The target is a toxin-antitoxin system protein from Neisseria, or possibly one domain of it: MDSEAQRRHNRRIASIRTGKAWLMNDSKWQKIFDVVFAETGQQFAKAKMLGDERMYDMRLEIYSEDLRGYSDDWIAGPLKLSEIEYIETVLPPDVCAARLTQAIRERGQYEFEIKDQTLTIYGYL

The starting antibody Fv, numbered sequentially along each chain: VH: QVQLQQSGGGSVKPGGSLKLSCSASGFDIKYSTMSWVRQTPEKRLEWVASMKLGGRTLYPDTVKGRFTISRDTVKNIVYLQMSSLRSEDTAMYYCVRTYRGDKYWGQGTTVTVSS VL: DVLLTQTPLSLPVSLGEQASISCRSSQSVVDYYGDNYVEWYLQKPGQSPKLLIYKVSNLDSGVPDRFSGSGSGTDFTLKISRVEAEDLGIYYCFQGTPNSYTFGGGTKLEIK

In silico complex, binder last:
Amino acid sequence: MDSEAQRRHNRRIASIRTGKAWLMNDSKWQKIFDVVFAETGQQFAKAKMLGDERMYDMRLEIYSEDLRGYSDDWIAGPLKLSEIEYIETVLPPDVCAARLTQAIRERGQYEFEIKDQTLTIYGYL
Amino acid sequence: QVQLQQSGGGSVKPGGSLKLSCSASGFDIKYSTMSWVRQTPEKRLEWVASMKLGGRTLYPDTVKGRFTISRDTVKNIVYLQMSSLRSEDTAMYYCVRTYRGDKYWGQGTTVTVSS
Amino acid sequence: DVLLTQTPLSLPVSLGEQASISCRSSQSVVDYYGDNYVEWYLQKPGQSPKLLIYKVSNLDSGVPDRFSGSGSGTDFTLKISRVEAEDLGIYYCFQGTPNSYTFGGGTKLEIK
Repeated sequence: MDSEAQRRHNRRIASIRTGKAWLMNDSKWQKIFDVVFAETGQQFAKAKMLGDERMYDMRLEIYSEDLRGYSDDWIAGPLKLSEIEYIETVLPPDVCAARLTQAIRERGQYEFEIKDQTLTIYGYL
Repeated sequence: QVQLQQSGGGSVKPGGSLKLSCSASGFDIKYSTMSWVRQTPEKRLEWVASMKLGGRTLYPDTVKGRFTISRDTVKNIVYLQMSSLRSEDTAMYYCVRTYRGDKYWGQGTTVTVSS
Repeated sequence: DVLLTQTPLSLPVSLGEQASISCRSSQSVVDYYGDNYVEWYLQKPGQSPKLLIYKVSNLDSGVPDRFSGSGSGTDFTLKISRVEAEDLGIYYCFQGTPNSYTFGGGTKLEIK
């Protein structure tokens, strides 16, 4: 069910992807959301989407049964995971950056940074 | 191009039922939050239903148990089944798509509940 | 239940004047970053409502910068620095929670 608007959007996204490294699939997003929740209790982030100047609130939660590749947000609506350029989330003050780094690296190869109690996870670089 | 074409409104007596339809094109309703918002004759806006990702439904207490949002993801249509209608349900009913911060409103469908 | 109270209900102005509309929430709803989930909509005659401002103070695309939003906690304000004819209509504040959405009662901006 690909409307002309959807095809135009897909072409625009494909163009932006040219010249970027695509780092994350839906499974990797799910794994890192789970790690972040398990280590910090954090369930929320801000997302930067490809080709978009604004940041969107998102939940670090994926609907896996009937809906693939989207997160949900009660104000902005769903965000497609494959179009996330990066996410940022503020970590609770008692979270140790070194421990969180280790936990993330034990689950897979991710591009991320922790700076000033903010975790950034990259979908594209 | 996103389009929402609404139908199914009309006049009914109190206690009656209506089913509103919202036919979507330009996007897949399965991957958007779809909502119904009504505007009363007094120009008050009231949210009455949402269908979220994964099919989760939400309602305010004022219509819970009387209204049901549903969808046909093959036909790309969202419905609002309204039952046990009351005169205070008289309103213009809007279908609303929410996706990536954008809200797109349909043209509205009038429902009148009167004796 | 979140209740939004708008004041005034009717706001007559002359073109070129400043307008100010208040929205008070019965409870504060914030994300983890402390940002309130408050939006402002304008409904012009014969049209559906259109988003003006999201998350208290961010202008939607194409909205003139004579509009501004402010506030925190339970008190929020929309201001129009110089009212123009295309600004006339009914303004609504809106607040969402994970389980519900609420609109304010509306403020009709009209010519004196």

All structures and effects here are computed, not measured, with each outcome drawn from a comparison of predicted interfaces.

The first round mutates Y to L at heavy position 31 (CDR-H1) and L to Y at heavy position 53 (CDR-H2). Predicted binding is essentially unchanged, so the starting design remains the current lead. L31 rests against target Y70 as the tyrosine did. Y53 keeps target Y70 and P78, gives up Y63, and reaches D72 and R68, hydrogen bonding to the latter's backbone. This patch seems to accept either aromatic or aliphatic bulk.

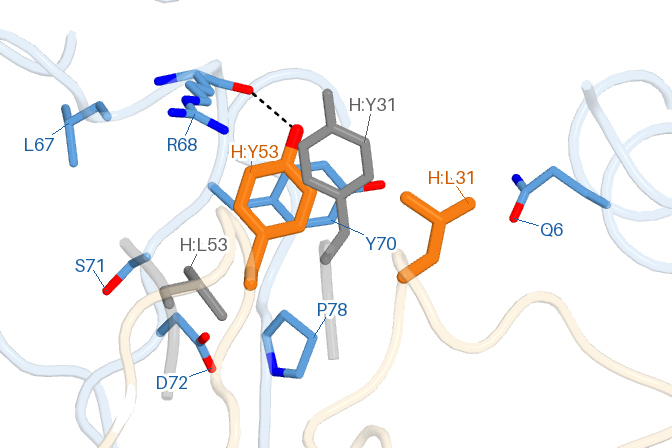
Heavy L53Y and Y31L near target R68, Y70 and P78, with old side chains gray, new ones orange and target residues blue. These views use one predicted model apiece and draw its polar contacts as dashes; only those that persist from model to model count as bonds in the text.

The next round changes D to N at heavy position 28 and K to R at heavy position 52. Predicted affinity holds level, and neither is kept. Position 28 only grazed target M1 and now has no stable partner. R52 forms a salt bridge with target D72 and lies against W74, both of which the lysine merely brushed. Added contacts evidently need not add up to a predicted gain.

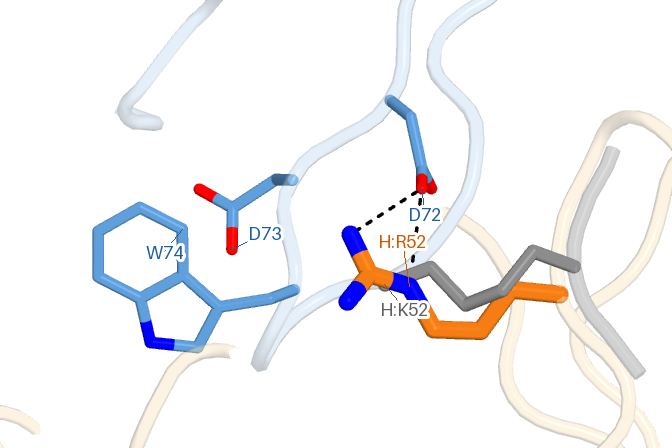
Heavy K52R beside target D72, D73 and W74.

In CDR-H3, T to E at heavy position 98 and R to V at heavy position 100 are predicted to impair binding severely. The complex can no longer be modelled reliably, and both are discarded. T98 sat against target A76, while R100 lay along M49 and Y56 and paired with D52 and E83. A short valine cannot span that distance, and glutamate brings charge to a small nonpolar contact, so either could be responsible.

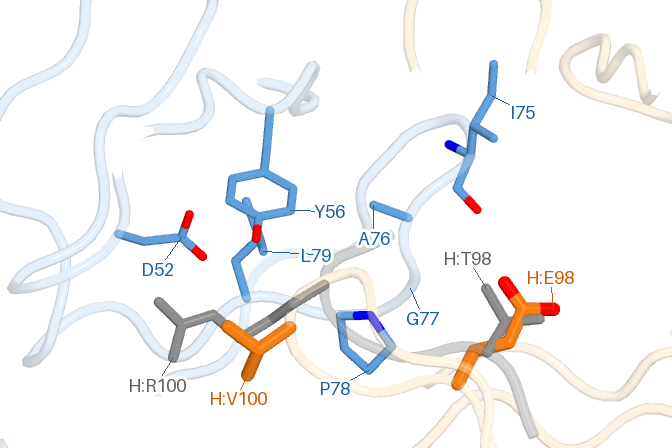
Heavy R100V and T98E near target D52, Y56 and A76.

The same loop next receives Y to W at heavy position 99 and R to Y at heavy position 100. Predicted affinity increases, and this design becomes the current lead. W99 leaves target Y70 for the helix residues Q6 and H9. Y100 gives up arginine's salt bridges but keeps the backbone hydrogen bonds to target Y56 and A76, fits against M49 and L79, and hydrogen bonds to E83 and the K80 backbone. A ring with a polar tip plausibly suits this mixed pocket, though the two mutations share the credit.

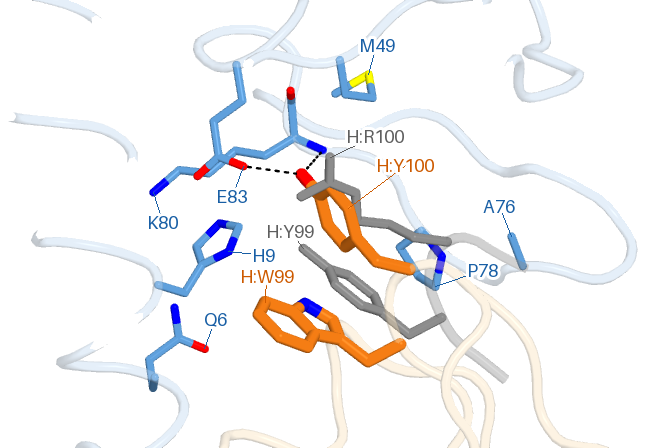
Heavy R100Y and Y99W with target Q6, H9, M49, K80 and E83.

With G to A at heavy position 101 and F to L at light position 94 (CDR-L3), predicted binding is weaker, and the lead stands. G101 made a backbone hydrogen bond with target A76; alanine loses it and meets R54 and Y56 instead. Light L94 no longer reaches target I75. The added methyl may disturb a tight turn, or the smaller light residue may leave a gap.

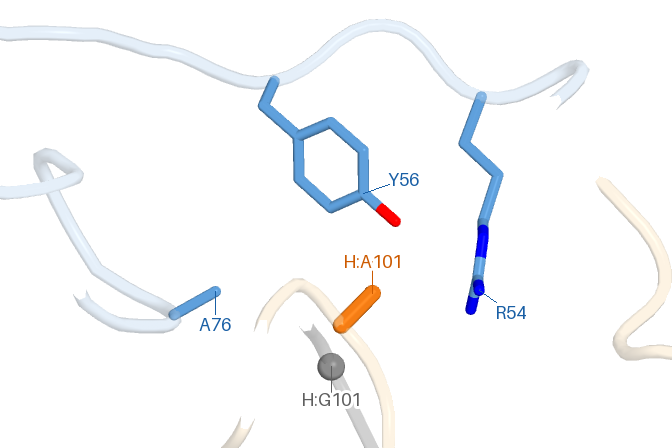
Heavy G101A among target R54, Y56 and A76.

Mutating W to F at heavy position 99 and Y back to R at heavy position 100 gives a predicted loss, so both are dropped. F99 misses target Q6 and H9 and only skims A76. R100 recovers its salt bridges to target D52 and E83 but lacks the L79 and K80 contacts. The restored charge pairing apparently cannot replace what W99 and Y100 provide together.

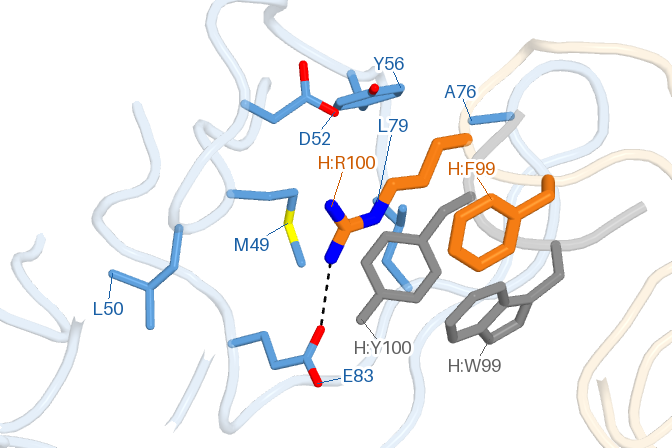
Heavy Y100R and W99F near target M49, D52, L79 and E83.

The following round combines K to R at heavy position 52 with Y to Q at heavy position 100. Predicted affinity barely moves, and the lead is retained. R52 keeps lysine's salt bridge to target D72 and swaps a hydrogen bond to the W74 backbone for side-chain contact. Q100 loses target M49 and E83, yet holds Y56, A76, L79 and K80 and adds a backbone bond with P78. A ring thus seems dispensable here, at least alongside R52, if a neutral polar group still reaches the K80 backbone.

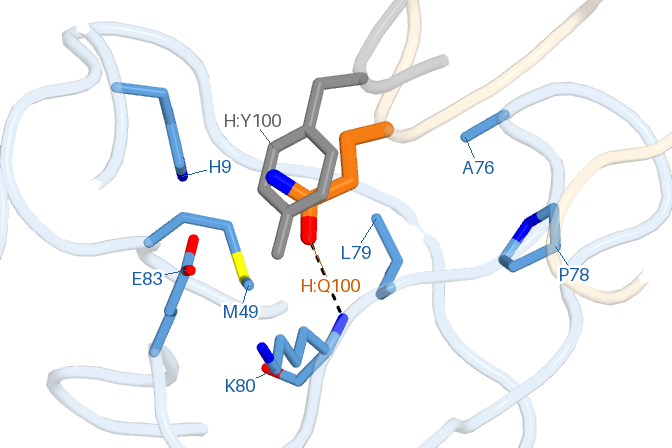
Heavy Y100Q with target A76, P78, L79, K80 and E83.

G to Y at heavy position 26 (CDR-H1), together with Y to F at heavy position 100, makes predicted binding far weaker. No dependable binding mode emerges, and neither is kept. G26 hydrogen bonded through its backbone to target S3, a close approach that a bulky ring could obstruct. Phenylalanine lacks the hydroxyl that tyrosine offered to target E83 and the K80 backbone. The two effects cannot be separated.

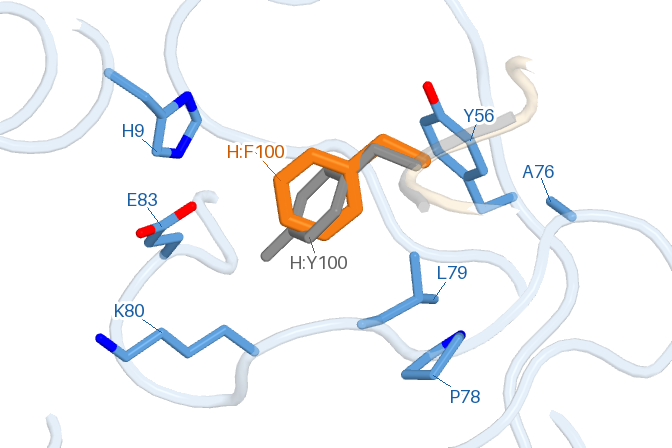
Heavy Y100F near target L79, K80 and E83.

Next come L to D at heavy position 53 and Y to R at heavy position 100. Predicted affinity decreases, leaving the lead in place. L53 covered target L67, Y70, S71, D72 and P78. Aspartate retains only D72 and P78 and, despite a backbone hydrogen bond, puts its negative charge beside that of D72. R100 pairs with target E83 but again loses L79 and K80, and the antibody shifts on the target. Both charge repulsion and lost nonpolar contact may contribute.

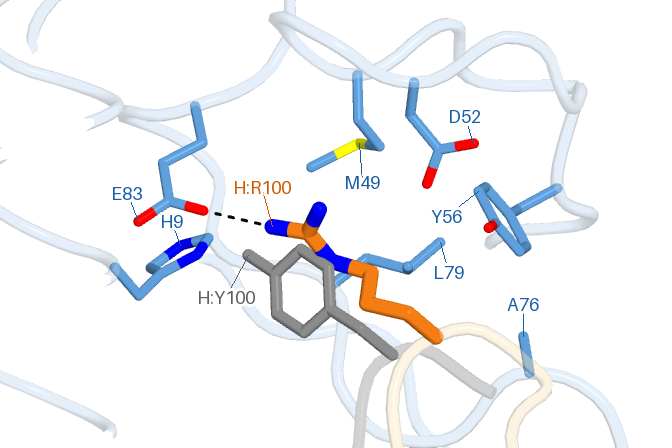
Heavy Y100R with target M49, Y56, L79 and E83.

K to R at heavy position 52 returns, now with Y to Q at light position 33 (CDR-L1). The pair is predicted to improve binding and becomes the current lead. R52 again bridges to target D72 and leans on W74. Q33 stays against target K46 and V90 but gives up A45 and the hydrogen bonds to T89 and the F44 backbone, while nearby light Y37 gains a bond to K46. R52 brought no predicted gain in its earlier pairings, which hints at Q33 or the combination, though the contacts offer no clear reason.

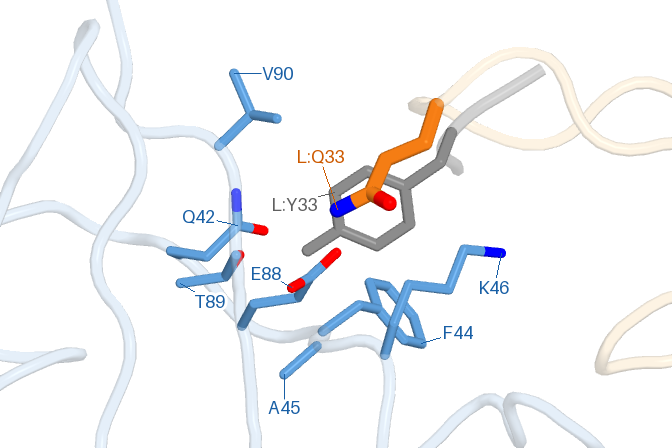
Light Y33Q beside target F44, K46, T89 and V90.

Changing F to I at heavy position 27 and Y to T at heavy position 104 yields a predicted loss, and both are set aside. The original rings had only glancing contact with target M1 and A5, respectively; I27 just reaches S3, and T104 has no steady partner. However, heavy G26 loses its backbone pairing with target S3, and heavy Y31 its bond to the D66 backbone. The rings may help by holding the loops in shape.

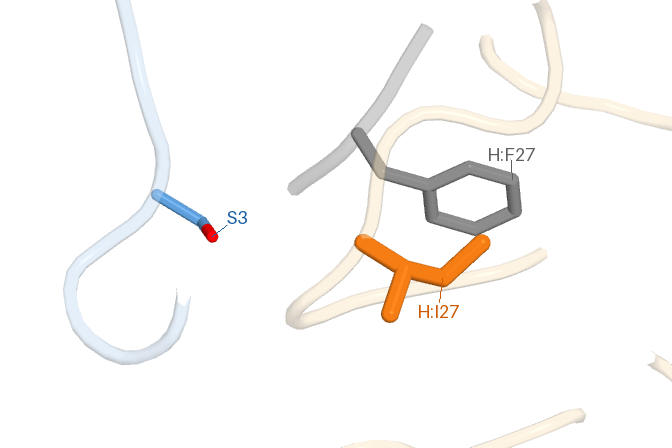
Heavy F27I next to target S3.

After Q to K at light position 33 and Y to N at light framework position 54, predicted binding is about the same, so the lead carries on. K33 touches target K46 and V90 as glutamine did, while N54 largely withdraws from target R54. Light D35 and Y37 lose their polar links to the target, perhaps offset by new contacts from light Y32 to target K46 and the E88 backbone. Both positions appear fairly tolerant.

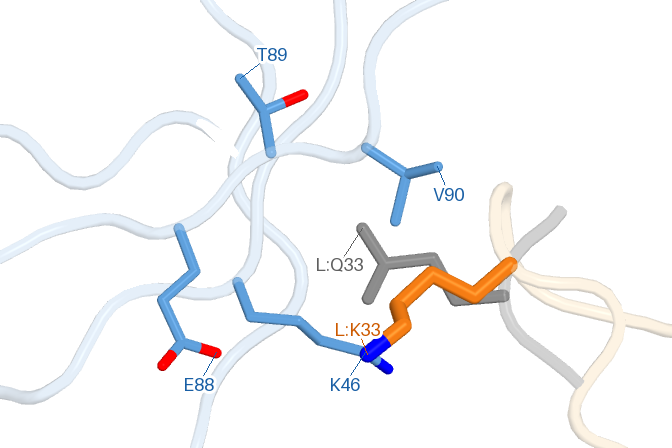
Light Q33K near target K46, E88, T89 and V90.

Y to L at heavy position 100 and Y to L at heavy position 104 are predicted to impair binding and are not adopted. L100 keeps only the backbone bond with target A76, losing H9, L79, K80 and E83. L104 loses the faint contact with target A5, and heavy G26 again lets go of S3. Unlike glutamine, leucine has no polar tip, which may matter, although position 104 could also contribute.

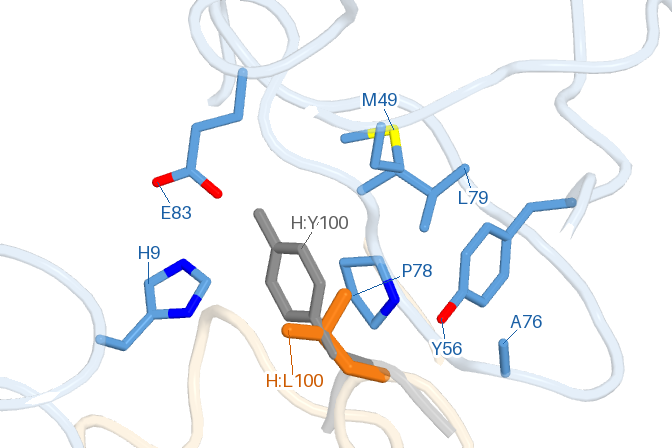
Heavy Y100L with target H9, A76, L79 and E83.

The next round introduces K to I at heavy position 30 and V to L at light position 38. Predicted binding is stronger, making this the current lead. K30 grazed target D66, and I30 grazes both D66 and L67. Light position 38 has no stable target contact before or after. The contacts do not explain the result; a nonpolar neighbor for target L67 or better support beneath CDR-L1 are only possibilities.

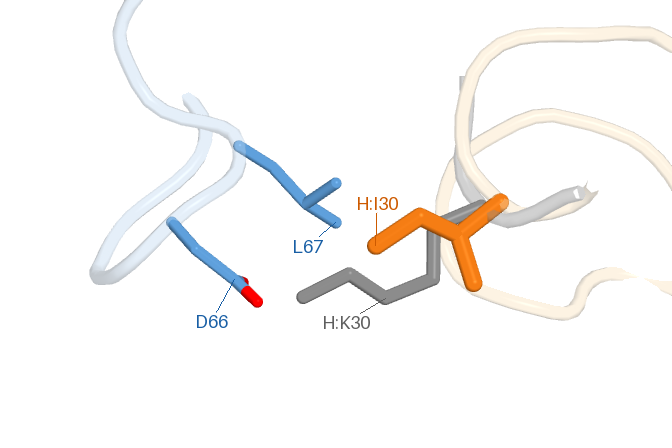
Heavy K30I beside target D66 and L67.

R to N at heavy position 52 with Y to F at light position 54 brings a large predicted loss, and the lead is unchanged. N52 still touches target W74, but the salt bridge to D72 becomes a neutral hydrogen bond, and heavy G26 and Y31 lose contacts. F54 meets target R54 just as tyrosine did. Since light position 54 earlier tolerated asparagine, losing the long, positive side chain at heavy 52 is the likelier cause.

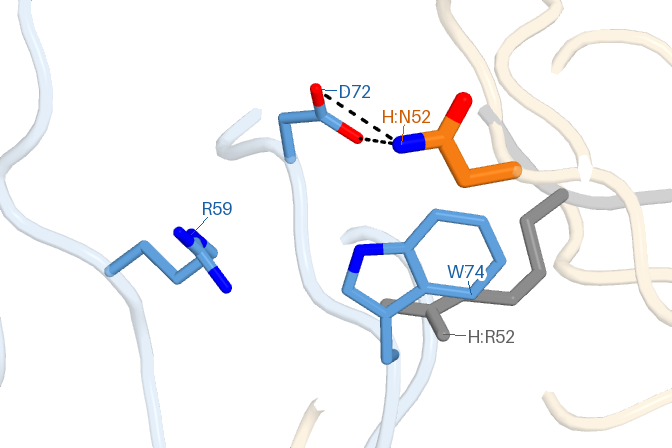
Heavy R52N among target R59, D72 and W74.

With K to R at heavy position 103 (CDR-H3) and D to S at light position 31 (CDR-L1), predicted affinity increases, and both join the current lead. R103 hydrogen bonds to the backbone of target I75, which lysine scarcely reached. Light D31 paired with target K46 but also sat near the like-charged D57; serine sheds both interactions and settles against W74. Heavy R56 also gains a salt bridge to target E65. The new bonds and the relieved repulsion may each help.

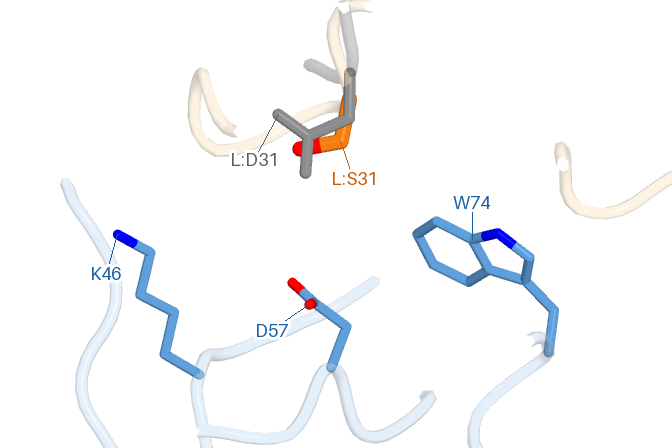
Light D31S with target K46, D57 and W74.

Mutating Y to V at light position 32 and P to T at light position 98 (CDR-L3) makes predicted affinity fall sharply, and neither is kept. V32 still meets target F44, though with a smaller surface. P98 nestled against target F44 and W74, whereas threonine holds neither, and heavy R56 loses target Y63 and E65. Proline's rigid ring may both shape the loop and fit these aromatics, but the mutations are not tested apart.

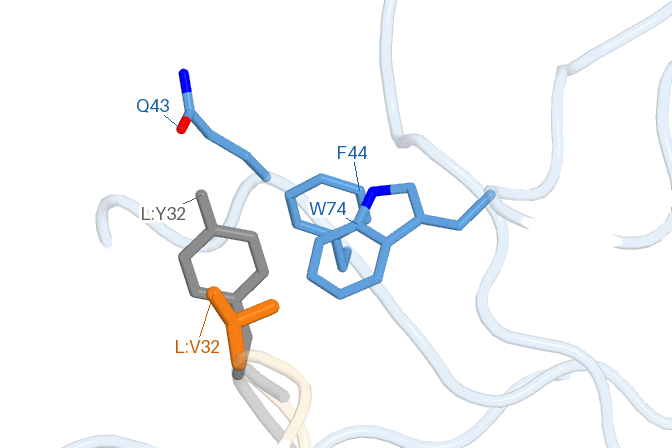
Light Y32V near target Q43, F44 and W74.

The best design overall carries heavy I30, R52, W99, Y100 and R103 with light S31, Q33 and L38. Its interface is modelled confidently, and its predicted binding is far stronger than that of the starting design: VH: QVQLQQSGGGSVKPGGSLKLSCSASGFDIIYSTMSWVRQTPEKRLEWVASMRLGGRTLYPDTVKGRFTISRDTVKNIVYLQMSSLRSEDTAMYYCVRTWYGDRYWGQGTTVTVSS VL: DVLLTQTPLSLPVSLGEQASISCRSSQSVVSYQGDNYLEWYLQKPGQSPKLLIYKVSNLDSGVPDRFSGSGSGTDFTLKISRVEAEDLGIYYCFQGTPNSYTFGGGTKLEIK

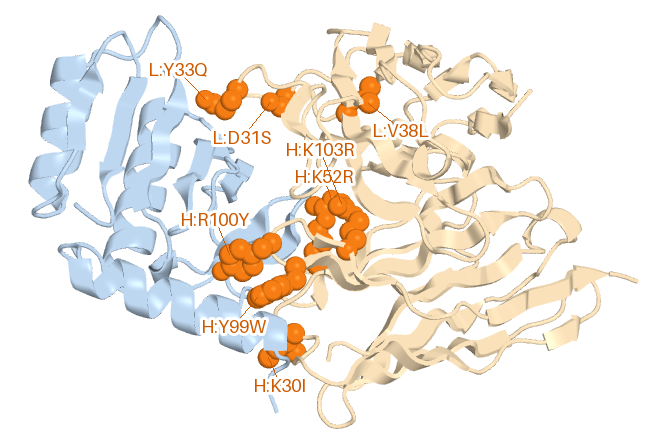
The final complex, with the target pale blue, the antibody pale orange and side chains that differ from the start as orange spheres.

For this target, the predictions favor a CDR-H3 that follows the backbone around target I75 and A76. That means arginine at heavy 103, glycine at 101 and a small threonine at 98, with tryptophan at 99 against the target helix at Q6 and H9. Heavy 100 does best with a neutral side chain whose polar tip reaches the target K80 backbone: tyrosine, or apparently glutamine.

Around that core, the predictions favor a long, positive residue at heavy 52 near target D72 and W74, and uncharged bulk at heavy 31 and 53 over target Y70, with isoleucine at heavy 30 beside L67. On the light chain, they favor Y32 and P98 against target F44, Y37 and Y101 around target W74, and neutral polar residues at 31 and 33.

The predictions argue against purely nonpolar residues at heavy 100, acidic ones at heavy 53 or 98, enlarging the glycines at heavy 26 and 101, and removing the rings at heavy 27 and 104 or light 94. Because mutations were made in pairs, each of these preferences remains an inference.